Designing a Minibinder Against an ABC Transporter Domain

A loop phenylalanine sits amid this binding site, with methionine and leucine side chains nearby and several charged residues around them. It belongs to the target, an ABC transporter domain-containing protein from Eubacteriales. All structures and binding outcomes described here were computed, and none was measured.

Target sequence: MIGFEKVSFSYPEREVIRDFSLVIPPGARIALMGPSGCGKTTLLRLLMGLERPAAGKITDPPRPVAAVFQEDRLLSHKTVLQNAALAAHREKEAAALLGRLGLCDVLAEYPAALSGGMKRRVAIVRALCTPAPLLALDEPFNGLDGQAKRQAAALILSEWTGAILLVTHLEEEAALLGAQIVPLKAL

Starting binder sequence: DEEEEKEAYVNQMINVLSQIQKEKGISEEEFDKIADKAIDFLKEATTAEEAIEKAYELIKTEFKIKKAQ

Computed backbone of the complex, before any changes:
């Protein structure tokens, strides 16, 4: 099973994660919640292999991880459709999902023509088109109004069958995805 | 399938690059350039594991070079 087994991690000046354990069963929906700076994004980076644990281990590391980060960027020289379907054989699927999020009229546009909320929805579709055992969502609904948030959450639930690891500060968002809340403490 | 697996890593590479870019503050043009190079490594590799290792090393090298200059 995917998980953290007694994981610790420090940046040079600061301990961030201490003796953290979590098991993520197949199809589980989990929301990490805690104060700013408590290590939520660091745990996602550890799962993706960007950081290595100082102690403990990542069990059954997901390969790959489909992800939406708050600061994700689109490639400015590719169209909306090209960004959502970087894997070429998924263009029809990506176009359908983009249409379900209200973006069918901008498929040929470039990211410079999109609002922040529209770019967020493109990034969500891009992640959903990634075949992976885990979907990692780091504040994925930031910048979306209530209707767009509900539409995006509904799409994730209908299209994603793997595990979901959500990082959020809002219990409402955990509830929208039916995710079990796991609180994190700041060190 | 190897090709499908490699393509699934393309999106992960973009996510990793975005995280590093946030920390280092590179320009939009440099982001696109590095992303294209990483995608090219994925296309040219014989296995997904090889492609990922080379793309991560590219990203780390590009950011180290930029930081030093």
């Amino acid at each position: 099973m995917i998980g953290f087994e007694k994981v610790s991690f420090s940046y040079p000046e600061r301990e961030v994660i201490r003796d953290f354990s979590l098991v993520i069963p197949p199809g589980a929906r989990i929301a990490l919640m805690g104060p700013s700076g408590c290590g939520k994004t660091t745990l996602l980076r550890l799962l993706m292999g960007l950081e290595r644990p100082a102690a403990g281990k990542i069990t059954d590391p997901p390969r790959p991880v489909a992800a939406v980060f708050q600061e994700d960027r689109l490639l400015s020289h590719k169209t909306v459709l090209q960004n959502a379907a970087l894997a070429a054989h998924r263009e029809k699927e990506a176009a359908a999902l983009l249409g379900r999020l209200g973006l069918c009229d901008v498929l040929a546009e470039y990211p410079a023509a999109l609002s922040g909320g529209m770019k967020r929805r493109v990034a969500i579709v891009r992640a959903l088109c990634t075949p992976a055992p885990l979907l990692a969502l780091d504040e994925p609904f930031n910048g979306l109004d209530g209707q767009a948030k509900r539409q995006a959450a509904a799409l994730i639930l209908s299209e994603w069958t793997g595990a979901i690891l959500l990082v959020t500060h809002l219990e409402e968002e955990a509830a929208l995805l039916g995710a079990q809340i796991v609180p994190l403490k700041a060190l | 399938d190897e090709e499908e697996e490699k393509e699934a890593y393309v999106n992960q590479m973009i996510n990793v690059l975005s995280q590093i870019q946030k920390e280092k503050g590179i320009s939009e043009e440099e982001f696109d350039k590095i992303a294209d190079k990483a995608i090219d490594f994925l296309k040219e590799a014989t296995t997904a594991e090889e492609a990922i290792e080379k793309a991560y090393e590219l990203i780390k090298t590009e950011f180290k070079i930029k930081k030093a200059q």

The 69-residue binder laid helix 1 across the site, while helix 2 met the target loop from Arg73 to His77 and helix 3 reached target Met48. Every substitution below was made in the binder, starting from the best design up to that point, called the reference.

Design 1. Asp32→Ala lowered predicted affinity sharply. In helix 2, Asp32 had hydrogen-bonded to the backbone and side chain of target Ser76 and rested against His77. With alanine, the binder could not be placed reliably on the target. A methyl group cannot accept hydrogen bonds, so the substitution probably removed an anchor. The starting binder remained the reference.

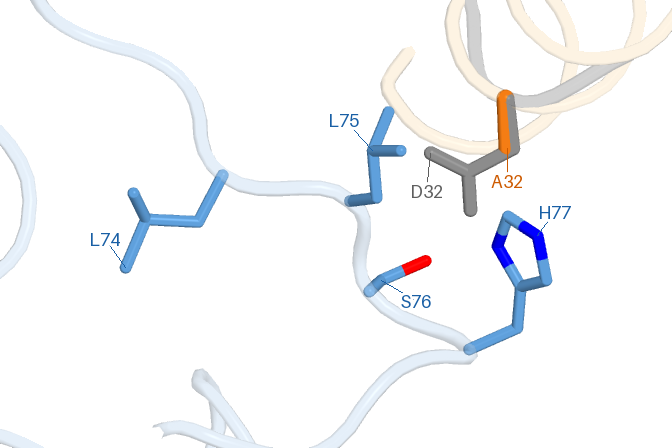
Asp32→Ala near target Leu75, Ser76 and His77, with the old side chain gray, the new one orange and target residues blue. Here and below, any dashes link polar atoms that lie close in one sampled model; the discussion ignores those that don't recur across predictions.

Design 2. Glu7→Arg likely made the binder tighter than the reference, according to the prediction. Early in helix 1, glutamate had hydrogen-bonded to target His89, whereas arginine lay against Ala87. Its long, flexible side chain may have followed this loop more closely. This design became the reference.

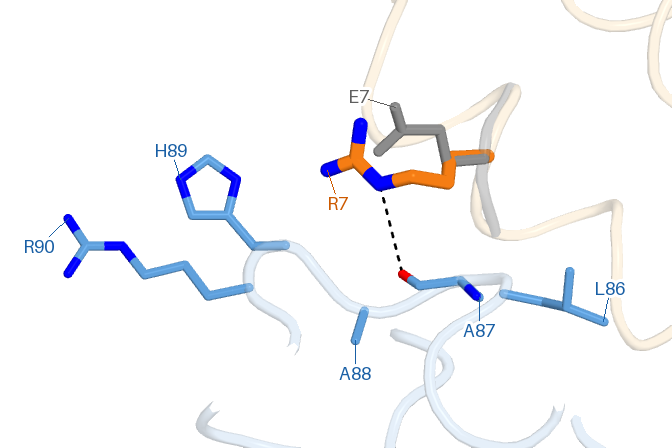
Glu7→Arg beside the target loop from Leu86 to Arg90.

Design 3. Glu4→Gln/Ser18→Trp impaired predicted binding. Both positions lie in helix 1. Gln4 settled against target Pro131, which glutamate had only grazed, and Trp18 covered target Glu71 and Arg73, where serine had just brushed Arg73. However, binder Glu49 lost its salt bridge to target Arg63. The bulky indole may have shifted the binder, but neither substitution was tested alone. Both were discarded.

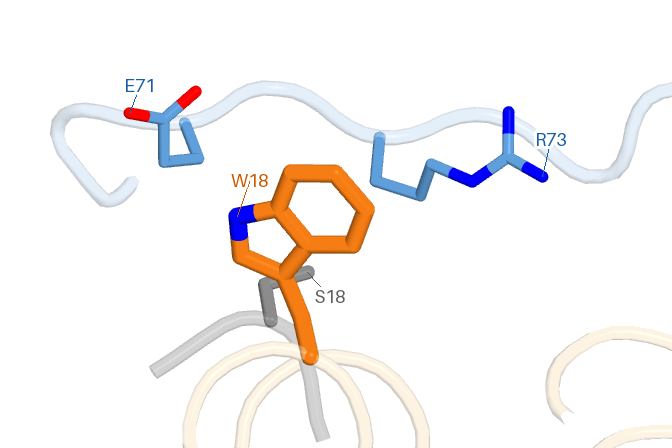
Ser18→Trp beside target Glu71 and Arg73.

Design 4. Predicted affinity following Gln19→Glu turned out lower. This helix 1 residue kept its contact with target Phe69 and gained a salt bridge to Arg45. The new ion pair may not have repaid the cost of stripping water from a carboxylate beside an aromatic ring. Gln19 was retained.

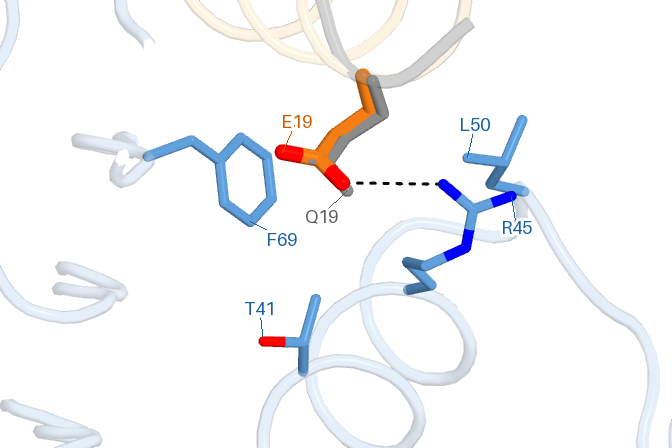
Gln19→Glu near target Arg45, Leu50 and Phe69.

Design 5. In the calculation, Ala8→Gly appeared to boost binding. Alanine had pressed against target Pro64 and Pro131, while glycine only skimmed these residues, Val65 and Thr130. Binder Arg7 gained contact with target His89. Glycine usually destabilizes a helix, but removing the methyl group may have let helix 1 seat better between the rigid prolines. The new reference carried Arg7 and Gly8.

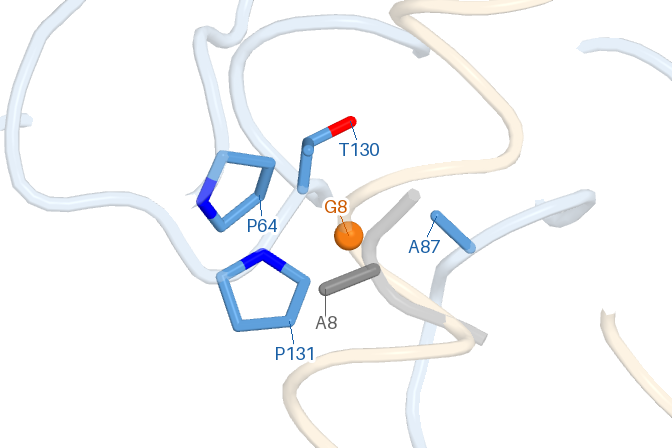
Ala8→Gly among target Pro64, Thr130 and Pro131.

Design 6. Ala68→Ser left predicted affinity essentially unchanged. Alanine, in the binder's C-terminal tail, had touched target Tyr11, whereas serine found no lasting partner. That peripheral contact apparently contributed little, and the reference stood.

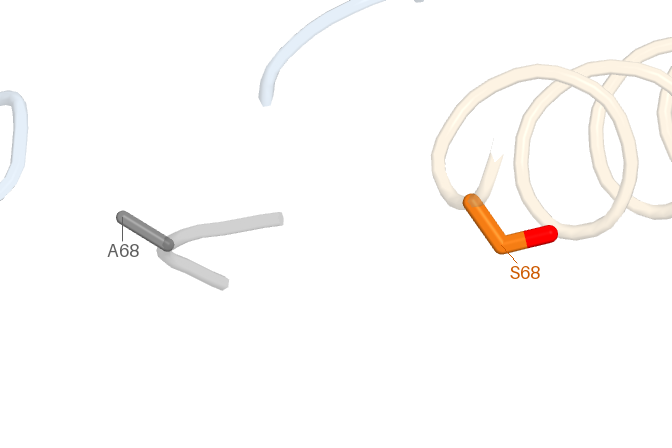
Ala68→Ser, with the old binder laid onto the new pose and no target residue near enough to be drawn.

Design 7. Glu4→Arg likely made the binder neither tighter nor looser in the model. Both side chains lay against target Pro131. Each has methylene groups that can meet a proline ring, which may explain why reversing the charge mattered so little. Glu4 stayed.

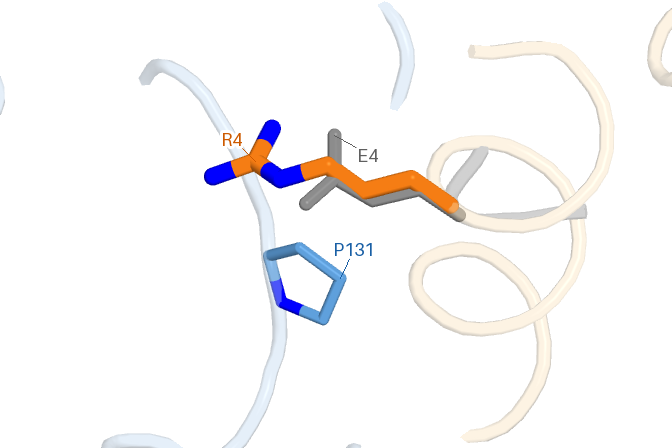
Glu4→Arg next to target Pro131.

Design 8. Arg7→His weakened predicted binding to the target. Arginine had by now been hydrogen-bonding to the backbone of target Ala87 and touching both Ala87 and His89. Histidine touched Ala87 and Ala88 but lacked that bond and the His89 contact. New contacts of binder Val10 with target Ala87 and binder Ile39 with target Leu86 did not compensate. The shorter ring probably could not match arginine's reach, and Arg7 was kept.

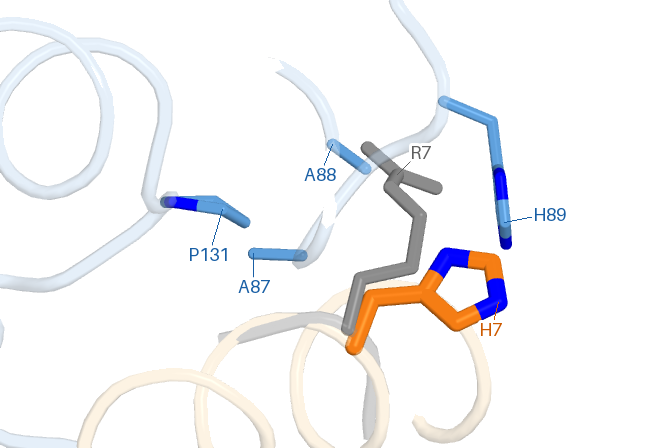
Arg7→His beside target Ala87, Ala88 and His89.

Design 9. Computed affinity after Asn15→Glu/Phe31→Trp came out lower. Midway along helix 1, Asn15 had hydrogen-bonded to target Asp72 and the backbone of Ala67. Glutamate still touched Ala67 and Phe69 but exchanged those bonds for a salt bridge to Arg126. In helix 2, Trp31 added target Leu74 to phenylalanine's contacts with Arg73 and Leu75.  Binder Ile14 reached target Arg126, but binder Ser18 and Asp32 lost hydrogen bonds to the Arg73 backbone and His77, respectively. Either a carboxylate near Asp72 or the larger ring could have been responsible, and neither was kept.

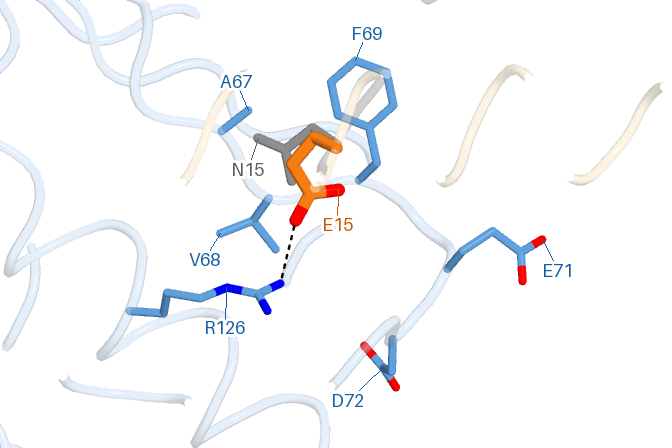
Asn15→Glu among target Ala67, Phe69, Asp72 and Arg126.

Design 10. By prediction, Glu23→Lys appeared neutral. Glu23, at the end of helix 1, had formed a salt bridge with target Arg45, while lysine made no persistent contact. Binder Lys22 also lost its salt bridge to target Glu71, and binder Gln19 gained a hydrogen bond there. Ion pairs at the rim compete with water and may have been worth little. The reference was unchanged.

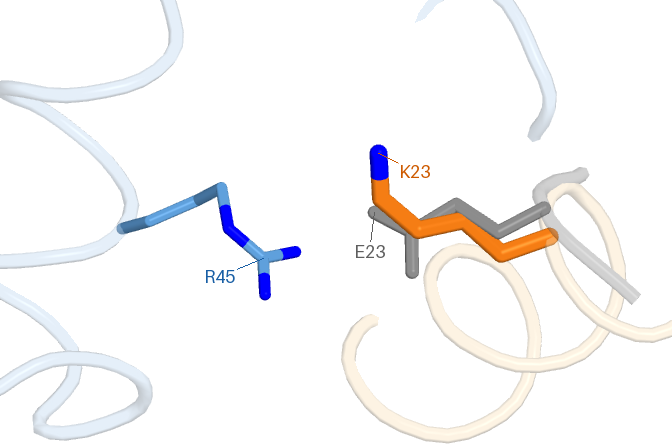
Glu23→Lys near target Arg45.

Design 11. Lys22→Asn kept predicted affinity about the same. Asparagine still touched target Glu71 but could not form lysine's salt bridge, and binder Ser18 gained contact with target Arg73. This again suggested that charge pairing at this end of helix 1 was dispensable. Lys22 remained.

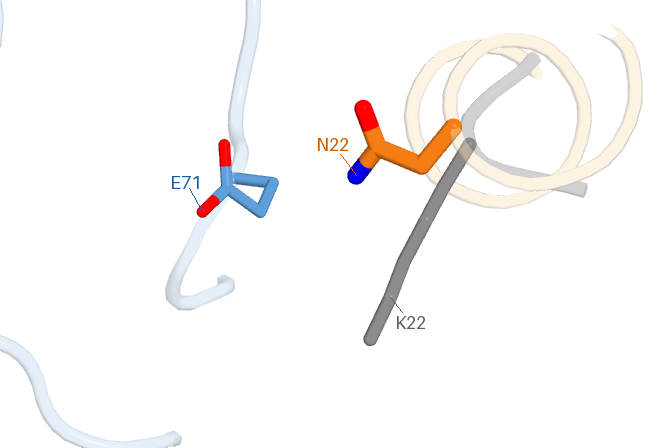
Lys22→Asn beside target Glu71.

Design 12. Val16→Leu/Glu49→Asp likely gave a tighter binder, as modelled. Leu16 in helix 1 met target Leu50 as valine had, and Asp49 in helix 3 preserved the salt bridge to target Arg63. Binder Ile14 gained contact with target Arg126, binder Gln19 moved from target Phe69 to Glu71, and binder Lys22 and Glu23 lost their salt bridges. Leucine favors helices and may have filled the hydrophobic patch better, but the two effects could not be separated. Both substitutions entered the reference.

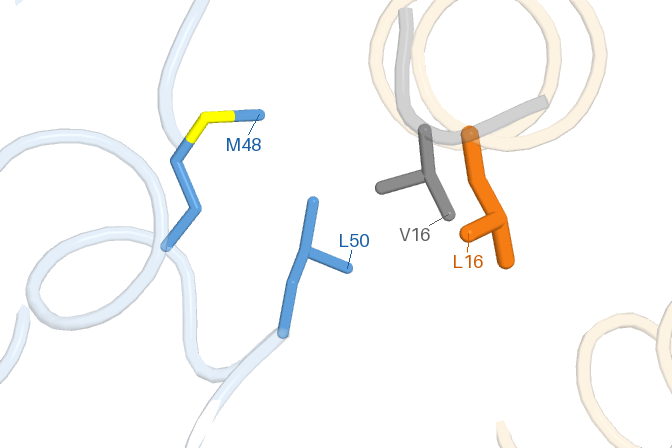
Val16→Leu near target Met48 and Leu50.

Design 13. Gly8→Ala impaired computed binding. The restored methyl group again pressed on target Pro64 and Pro131, while binder Glu5 and Asp49 lost their salt bridges to target Arg63. Together with design 5, this suggested that even a small side chain here hindered the seating of the binder. Gly8 was retained.

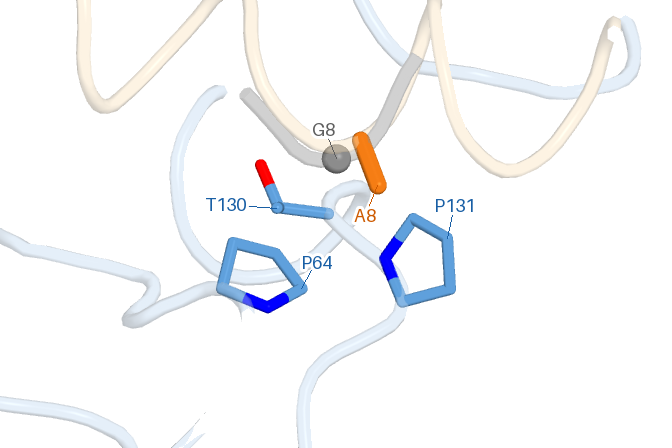
Gly8→Ala among target Pro64, Thr130 and Pro131.

Design 14. Predicted affinity following Gln19→Glu, made on the newer reference, turned out lower. Glutamine had been hydrogen-bonding to target Arg45 and touching Glu71. Glutamate lay against Phe69 instead, this time without a salt bridge. Binder Ile14 lost contact with target Leu75 and Arg126, and binder Asn15 lost its bond to target Asp72. Both attempts suggested that a negative charge was ill suited to the surroundings of Phe69 and Glu71, and Gln19 stayed.

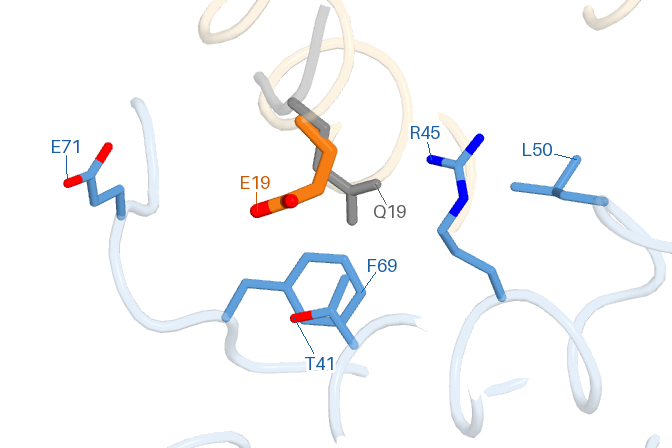
Gln19→Glu near target Arg45, Phe69 and Glu71.

Design 15. In the model, Asn15→Gln appeared to compromise binding. Glutamine reproduced asparagine's contacts with target Met48, Ala67 and Phe69, including the hydrogen bonds to the Ala67 backbone and Asp72. However, binder Ser18 lost contact with target Asp72, as did binder Gln19 with target Glu71. The extra methylene may have nudged this stretch of helix away from the loop. Asn15 was kept.

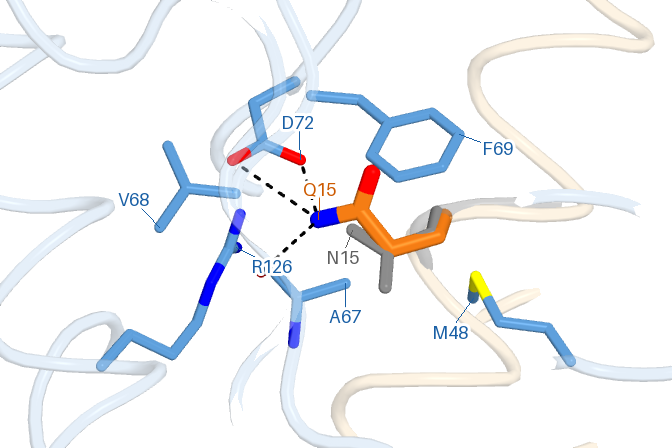
Asn15→Gln among target Met48, Ala67, Phe69 and Asp72.

The best binder was design 12, which carried Glu7→Arg/Ala8→Gly/Val16→Leu/Glu49→Asp. It was predicted to bind far better than the starting sequence, with a confidently modelled interface.

Final binder sequence: DEEEEKRGYVNQMINLLSQIQKEKGISEEEFDKIADKAIDFLKEATTADEAIEKAYELIKTEFKIKKAQ

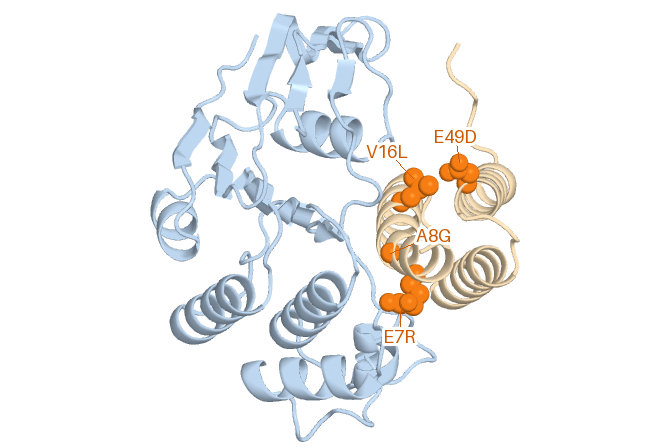
The final complex, with the target pale blue, the binder pale orange and side chains that differ from the start shown as orange spheres.

For this target, the predictions favored a closely seated helix 1 and a polar anchor on helix 2. That meant binder Asp32 bonding to target Ser76 and His77, Arg7 reaching the Ala87 backbone, Gly8 leaving room between the target prolines, and the short amide of Asn15 joining target Ala67 and Asp72. Neutral Gln19 was preferred near target Phe69 and Glu71. Leu16 against target Leu50 and Asp49 opposite target Arg63 were favored as a pair. Binder Val10, Ile14, Phe31 and Ala35 supplied hydrophobic contact with target Leu86 and Leu75, although their individual contributions were not isolated.

Binder positions 4, 22, 23 and 68 tolerated the single substitutions tried. The predictions argued against alanine at 8 or 32, histidine at 7, glutamine at 15 and glutamate at 19, and both designs that introduced tryptophan fared worse alongside their partner substitutions. An added salt bridge or a larger contact surface was no guarantee of tighter predicted binding.